An antibody at this site has to satisfy several kinds of chemistry at once: a loop with exposed backbone, a nonpolar patch of cysteines and aromatic rings, and scattered charges of both signs. Burying the polar groups costs them their water, so they need new partners. The target is an HNH endonuclease signature motif containing protein from Proteus, possibly just one domain of it.

Target sequence: MGIKISPMKKLKVFNKTKGECSYCGAILNKGNFVIDHVHPRARGGDNNIDNLLPSCYSCNLSKGAKSLRQFRRMCAFKETFHTSLFNQPQVDYLFENDLAVNMGVDMNFIFHFENMGVTHETI

Starting antibody Fv: VH: EVQLVQSGPEVKKPGASIKVSCRASGYTFTRPISTWVRQAPGQGLEWMGWIDFDSGVTNSAQKFQGRVTMTTDTSTSTAYMEVRSLRSDDTAVYYCARGGPEQFGYRSLQYWGQGTLVTVSS VL: DIVMTQSPLSLPVTLGQPASISCRSSRGLVNIHGITLLNWFQQRPGQSPRRLIHNASNRDSGVPDRFSGSGSRTDFTLKISRVEAEDVGVYYCMQSFGSPNTFGQGTKVEIK

This is the structural model for those sequences.
Amino acid sequence: MGIKISPMKKLKVFNKTKGECSYCGAILNKGNFVIDHVHPRARGGDNNIDNLLPSCYSCNLSKGAKSLRQFRRMCAFKETFHTSLFNQPQVDYLFENDLAVNMGVDMNFIFHFENMGVTHETI
Amino acid sequence: EVQLVQSGPEVKKPGASIKVSCRASGYTFTRPISTWVRQAPGQGLEWMGWIDFDSGVTNSAQKFQGRVTMTTDTSTSTAYMEVRSLRSDDTAVYYCARGGPEQFGYRSLQYWGQGTLVTVSS
Amino acid sequence: DIVMTQSPLSLPVTLGQPASISCRSSRGLVNIHGITLLNWFQQRPGQSPRRLIHNASNRDSGVPDRFSGSGSRTDFTLKISRVEAEDVGVYYCMQSFGSPNTFGQGTKVEIK
């Protein structure tokens, strides 16, 4: 997609998390970081600053076209079990049927940007 | 090998400002980020903030925002931290620190300066 | 802010005996890549802090093997298997997971 985000807007996005990846907290390169659409472009997400977070390449790739909720579920599951053997529908099923909590998944998992008090709806 | 050398102790009056320097040598690891931590007499360690030499970005604790300025001189590998409008409860040893080479170690404070005692008294 | 709570705050020990210091965080310290961002520091009287342990359990180079770190998610322990006179000082845990970084209150280790 040929989405154009101005240099000034790109800098504003970088500064939302003080130059740290919104998901893992890795230090970002000011000139070479990924702008993640929280609501993915593939699902109708736009370029409003409220929908944009700075990300490292690895986290952006892992999130892909997932919703934030789907990505959170996957990350929480992986943090507990250290496995990628389950696909998104399988993980969603476990969460939706209260099975993930019974397996010991941390239902309070939060991303780095949430720990910083950054929201994707108010900036 | 890695050394962080800070400026010497100072005595200040309330309302003055203080600028502490921290020169690094032997630090060739990843991203140079200098962190500032203070310790009031007989008290614990208090994180103040950090400055990234590469991006120029700073992050500071809410209680210090508006009173603390962090800057760098990249040519001398020196970080500076200034506290304005000093009060008696700003009396502390001020430390600079830098991270180690481990993954996500840039804020884990492996290397510390010797500390700078700043005494604020009337 | 992530609250770090240490116990005990004062720990008198006998030379040659084990010592154990607990640290609890107000939230999990494991990042999305599975790395636990919990650090332990020693501050001897009159000295700067010295990092002992990074990533909850990894001993820094030059730190004696009598020091070990363990724990998971929110509950962490620093152990000294046999306390020596040089171990007197204040020990701090610190999380480097969130911003700001935060320290525990410190645990003062003294020889009784």

Numbering runs sequentially along each chain, and antibody residues are marked heavy or light. All structures and binding changes here are computed, and none has been checked by experiment. Each mutant is compared with the parent, the best design so far, and succeeds it only if predicted to bind better.

At the start, heavy CDR-H3 lies along the target loop from C24 to I27, with heavy R107 forming a salt bridge to target E20. In CDR-L1, light I32 sits against target Y23, C24, C59, F71 and C75.

Will heavy Y106H with light H33K let the antibody engage the target more strongly? Yes, more strongly by prediction, and this mutant becomes the parent. Heavy Y106 hydrogen-bonded to the backbone of target G25 and I27. The histidine bonds to target E20 instead and still leans on I27. Light K33 keeps the old contact with target C24 and adds a hydrogen bond to S58, plausibly through its longer reach. Nearby, light N31 gains a bond to the target C24 backbone, while heavy S55 loses one to K30. Neither replacement can take the credit alone.

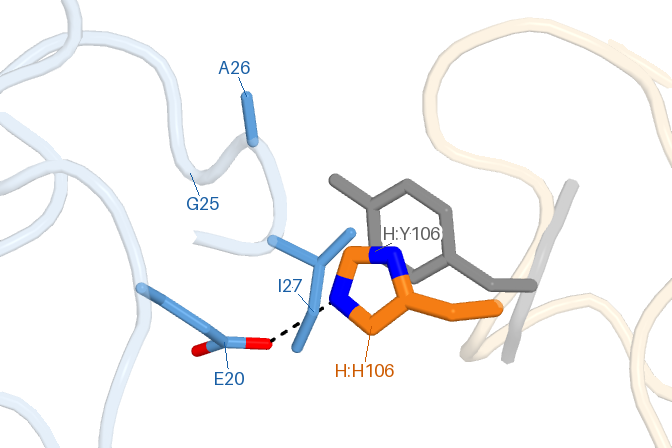
Heavy Y106H beside target E20, G25, A26 and I27, with the old side chain gray, the new one orange and target residues blue. The close-ups each come from a single predicted structure, whose polar contacts are dashed; the text goes by what most predictions agree on, which may be fewer bonds.

Does light S99Y improve complementarity at the interface? Yes, predicted binding improves, and the replacement is kept. This CDR-L3 serine only grazed target N115. Tyrosine lies against target E20 and M116 and hydrogen-bonds to E20. The likely advantage is that one side chain both covers surface and gives the carboxylate a partner.

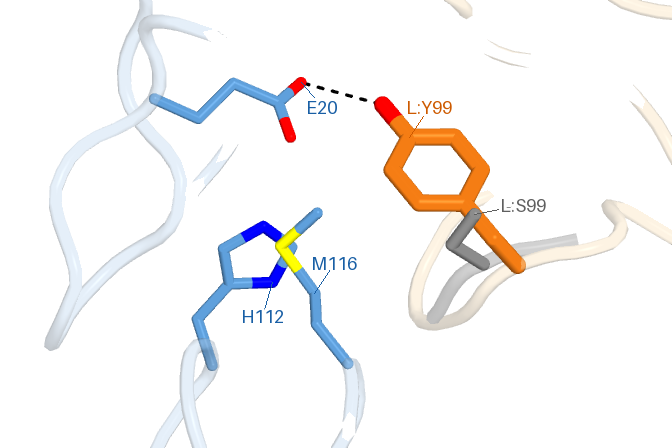
Light S99Y with target E20, H112 and M116.

Does heavy R31D/H106Y strengthen or weaken the complex? Neither, in the prediction, so the parent stays. In CDR-H1, heavy R31 rested on target I27 and hydrogen-bonded to the L28 backbone, whereas aspartate makes no lasting contact. Heavy Y106 keeps the histidine's contacts with target E20 and I27 and adds a bond to the G25 backbone. The changes may offset each other, or both may matter little.

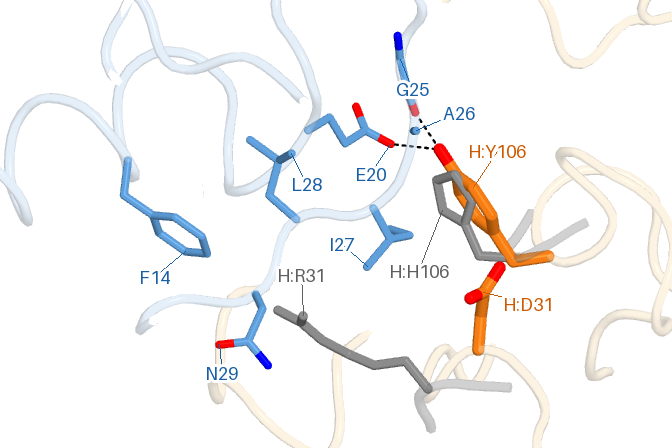
Heavy R31D/H106Y with target E20 and the stretch from G25 to N29.

True or false: heavy D52N/H106Y would cost the antibody some binding. True, binding is predicted to fall, and the mutant is dropped. The antibody adopts a different pose. Heavy D52 in CDR-H2 brushed target I27, but the asparagine brushes N108 and I110. Heavy Y106 also ends up on target I110, away from E20 and I27. Since tyrosine was tolerated in the previous mutant, suspicion falls on D52N, although it is not tested alone.

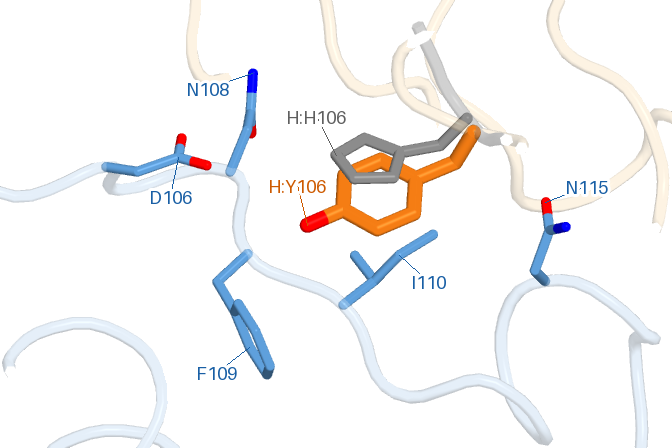
Heavy H106Y near target N108, F109 and I110, with the parent laid onto the mutant's pose.

Will heavy R31N make the antibody hold the target more tightly? No, predicted binding is about the same, and the parent is retained. The arginine's contacts with target I27 and L28 disappear. Meanwhile heavy P32 settles against target I27, heavy H106 meets A26, and heavy R107 hydrogen-bonds to H112. The arginine appears dispensable, perhaps because other residues compensate.

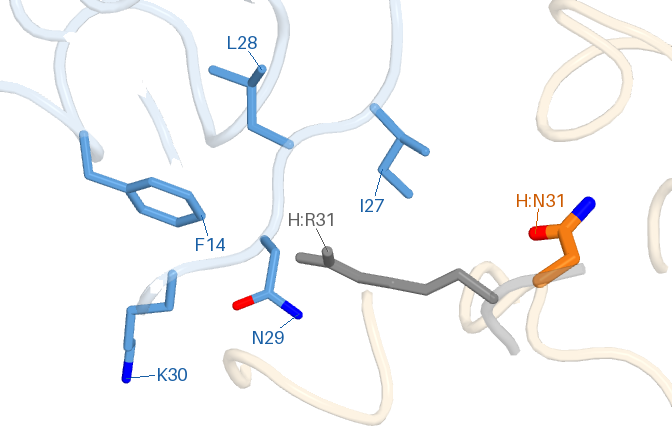
Heavy R31N with target F14, I27, L28, N29 and K30.

Does heavy Q103P improve the fit to the target? No, computed binding is essentially unchanged, and the replacement is not kept. Neither residue makes a persistent target contact at this CDR-H3 position. Proline restricts the backbone, but the loop seems to accept that without benefit or harm.

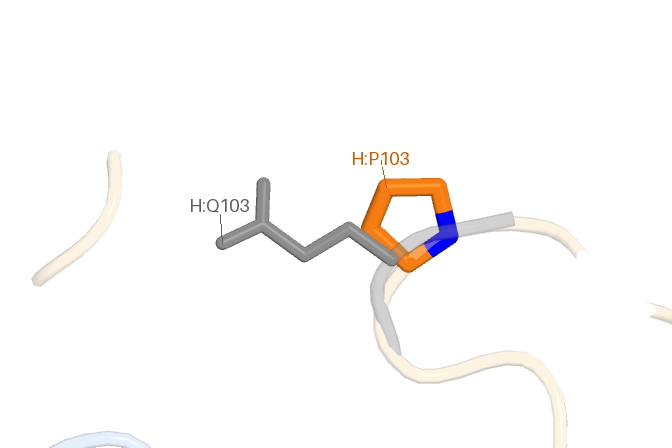
Heavy Q103P, with no target residue close enough to be drawn.

Does heavy F104Y with light V30I/I32M/L37F strengthen or weaken the complex? It is predicted to strengthen it, and all four replacements enter the parent. Heavy Y104 covers target C24, G25 and A26 as phenylalanine did, and light I30 still rests on E79. Light M32 occupies the isoleucine's nonpolar patch, keeping target F109 but losing F111. Light F37 just reaches target C24, where leucine had no stable contact. Elsewhere, light F97 gains target I110 and heavy R107 bonds to H112. A snugger overall fit is plausible, but no single replacement is shown to be responsible.

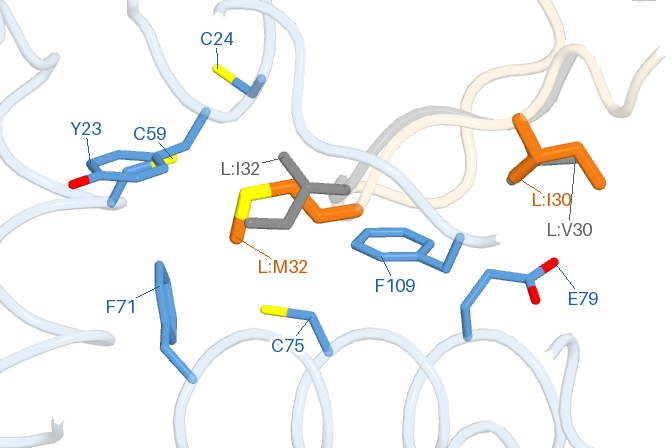
Light V30I/I32M with target Y23, C24, C59, F71, C75, E79 and F109.

True or false: light Y99R would give up some binding. True, the model predicts a loss, so tyrosine stays. Arginine makes a salt bridge with target E20, but the ring's packing against E20, H112 and M116 is gone. Together with the serine result, this suggests that the position rewards surface coverage, which an opposite charge does not replace.

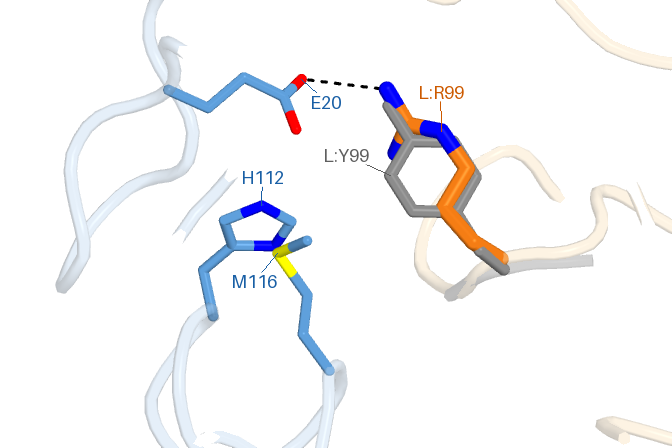
Light Y99R with target E20, H112 and M116.

Will light F37Y let the antibody engage the target more strongly? No, less strongly by prediction, and phenylalanine is retained. The added hydroxyl turns a glancing contact into a hydrogen bond with the target C24 backbone, and heavy N59 gains a bond to K18. However, light R27 loses its bond to the target N108 backbone, and light F97 leaves I110. Accommodating the hydroxyl may disturb the light chain's seating by more than the new bonds repay.

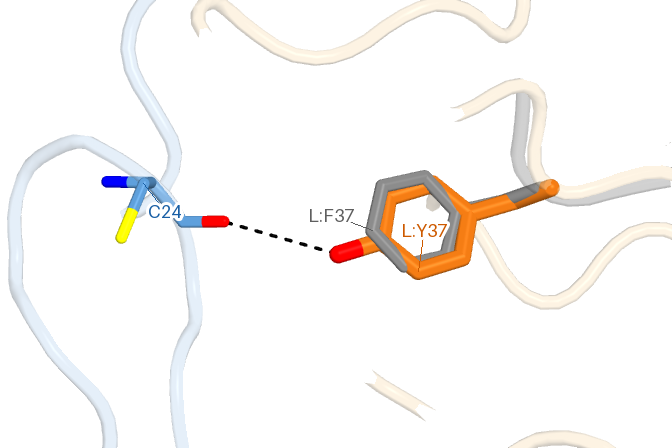
Light F37Y beside target C24.

Does heavy R31Y with light I30V improve complementarity? No, predicted binding stays about level, and the parent stands. Heavy Y31 keeps the contact with target I27 but not the bond to the L28 backbone. Light V30 touches target E79 just as isoleucine did. Both positions seem permissive, in line with the earlier results at heavy 31.

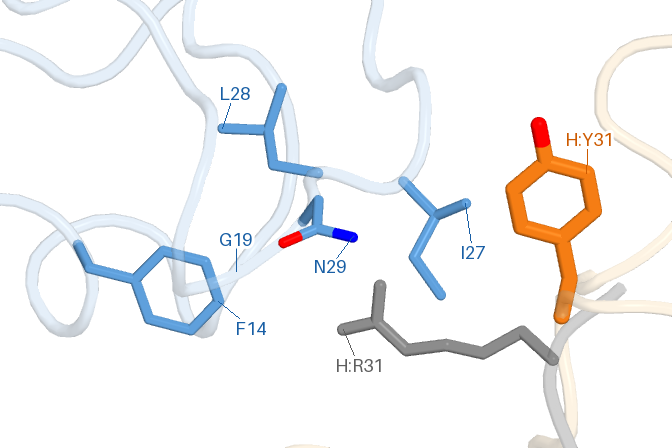
Heavy R31Y with target F14, I27, L28 and N29.

Does heavy I33R/H106Y with light R27D/Y99T strengthen or weaken the complex? It is predicted to weaken it greatly, and the mutant is discarded. No reliable binding arrangement emerges, so the new contacts are unknown. In the parent, heavy I33 and H106 flank target I27, light R27 holds N108 and I110, and light Y99 spans E20, H112 and M116. Placing a charge by a nonpolar contact, reversing another charge and removing a useful ring could each hurt, but their shares cannot be separated.

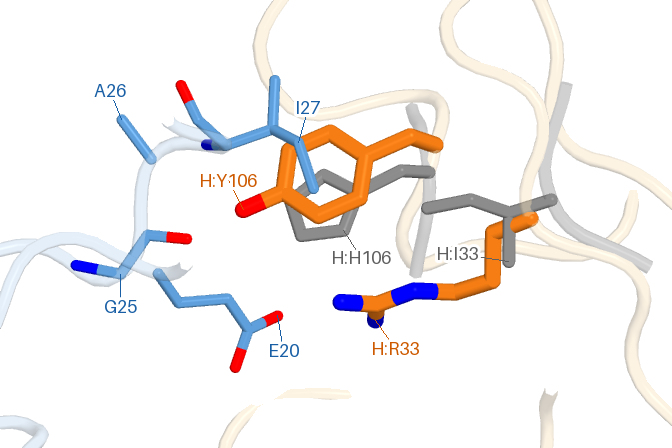
Heavy I33R/H106Y laid onto the parent's pose, with target E20, G25, A26 and I27.

True or false: light G98Y would cost the antibody some of its grip. True, predicted binding drops, and glycine stays. Tyrosine presses against target N115, which this CDR-L3 glycine only skimmed. Yet light R27 loses target N108 and I110, and light F97 also loses I110. The ring may crowd its neighbors, or the loop may need glycine's backbone freedom.

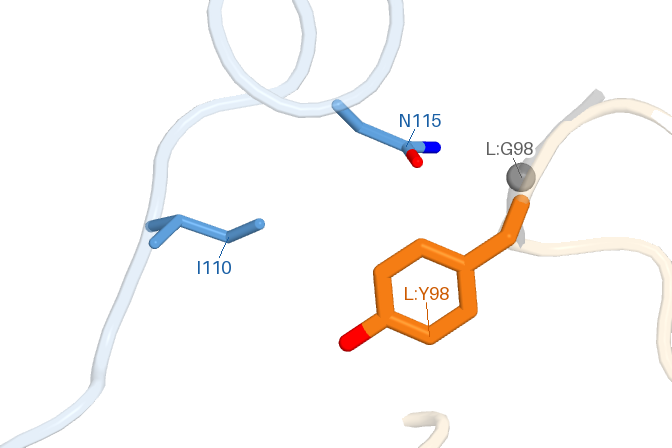
Light G98Y with target I110 and N115.

Will heavy Y104F with light M32I give a stronger complex? No, it is predicted to be about as strong, so the parent is unchanged. Heavy F104 covers the same target stretch, C24 to A26. Light I32 fills the same patch, though without target F109. Since restoring light V30 also made little difference, light L37F becomes a candidate for the gain from the four combined replacements, but it is never isolated.

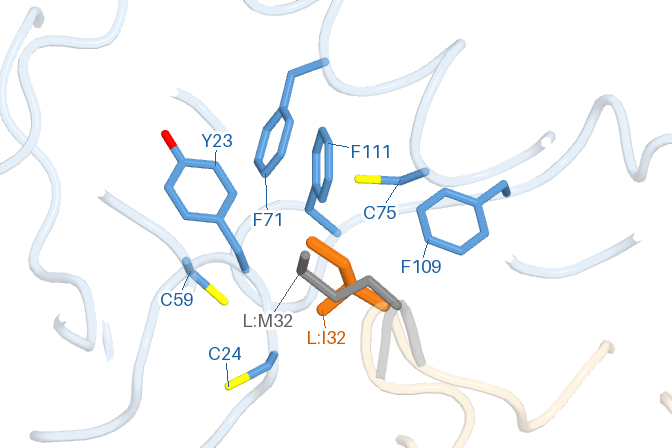
Light M32I with target Y23, C24, C59, F71, C75, F109 and F111.

Does light R27N/K33R improve the match at the interface? No, predicted binding worsens, and neither replacement is kept. Light N27 loses the arginine's hold on target N108 and I110, probably for lack of reach. Light R33 trades the lysine's packing on target C24 and bond to S58 for faint contacts with C24, C56, S58, C59 and S62. Light F97 also leaves target I110. Either replacement could be responsible, but keeping a positive charge evidently does not guarantee the same contacts.

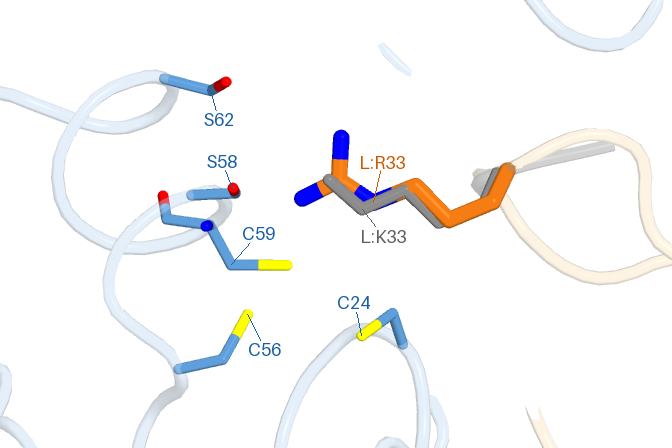
Light K33R with target C24, C56, S58, C59 and S62.

Does heavy Y104R with light R27T strengthen or weaken the complex? It weakens it sharply in the prediction, and the parent remains. The pose shifts. Heavy R104 hydrogen-bonds to the target C24 backbone and touches C24 and A26, but no longer covers G25. Light T27 has none of the arginine's contacts, while light F97 loses target I110 and light Y99 loses M116. A flat ring probably suits the glycine-containing loop better, although the loss of light R27 may contribute as much.

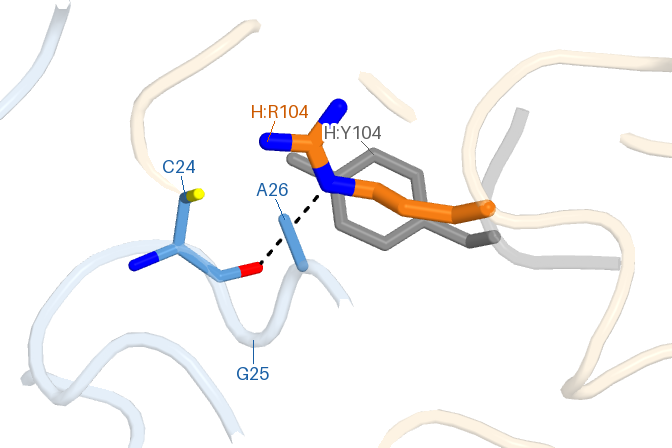
Heavy Y104R with target C24, G25 and A26.

True or false: heavy R31V/V57D/Y104F with light Y99N would forfeit some binding. True, the predicted loss is large, and the mutant is rejected. Heavy D57 in CDR-H2 adds a salt bridge to the valine's contact with target K18, heavy F104 keeps C24 to A26, and heavy V31 lets go of I27 and L28. Light N99 gives up target E20 and H112, merely grazing N115 and M116, and the pose shifts. Earlier changes at heavy 31 and the same Y104F were tolerated, which points toward light Y99N without clearing heavy V57D.

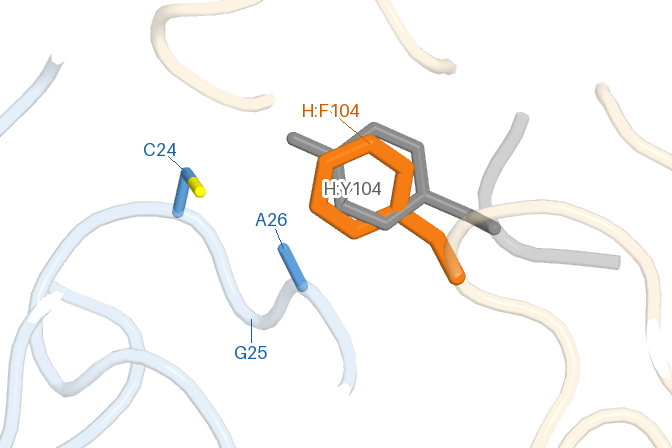
Heavy Y104F with target C24, G25 and A26.

The best design overall carries heavy F104Y/Y106H and light V30I/I32M/H33K/L37F/S99Y. It is predicted to bind far better than the starting antibody, with a confidently modelled interface.

Its sequence: VH: EVQLVQSGPEVKKPGASIKVSCRASGYTFTRPISTWVRQAPGQGLEWMGWIDFDSGVTNSAQKFQGRVTMTTDTSTSTAYMEVRSLRSDDTAVYYCARGGPEQYGHRSLQYWGQGTLVTVSS VL: DIVMTQSPLSLPVTLGQPASISCRSSRGLINMKGITFLNWFQQRPGQSPRRLIHNASNRDSGVPDRFSGSGSRTDFTLKISRVEAEDVGVYYCMQSFGYPNTFGQGTKVEIK

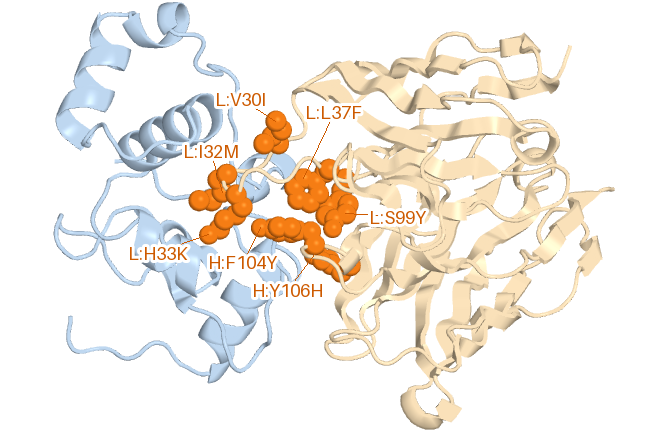
The final complex, with the target pale blue, the antibody pale orange and side chains that differ from the start shown as orange spheres.

The predictions favor covering this target with rings and nonpolar side chains while giving E20 polar partners. The clearest preference is tyrosine at light 99, across target E20, H112 and M116, with heavy H106 and R107 also engaging E20. Heavy 104 suits phenylalanine or tyrosine over target C24 to A26. Light 32 suits methionine or isoleucine in the patch around target Y23, C59 and F71, and light 37 prefers phenylalanine to tyrosine.

On evidence from combined replacements, the predictions also favor keeping light R27 for target N108 and I110, light K33 for S58, and heavy I33 and D52 near I27. Heavy 31, heavy 103 and light 30 tolerate the alternatives tried. The changes to avoid are bulk at light 98, small or charged residues at light 99, and new hydrogen bonds or salt bridges that come at the expense of existing packing, especially that of light F97 against target I110.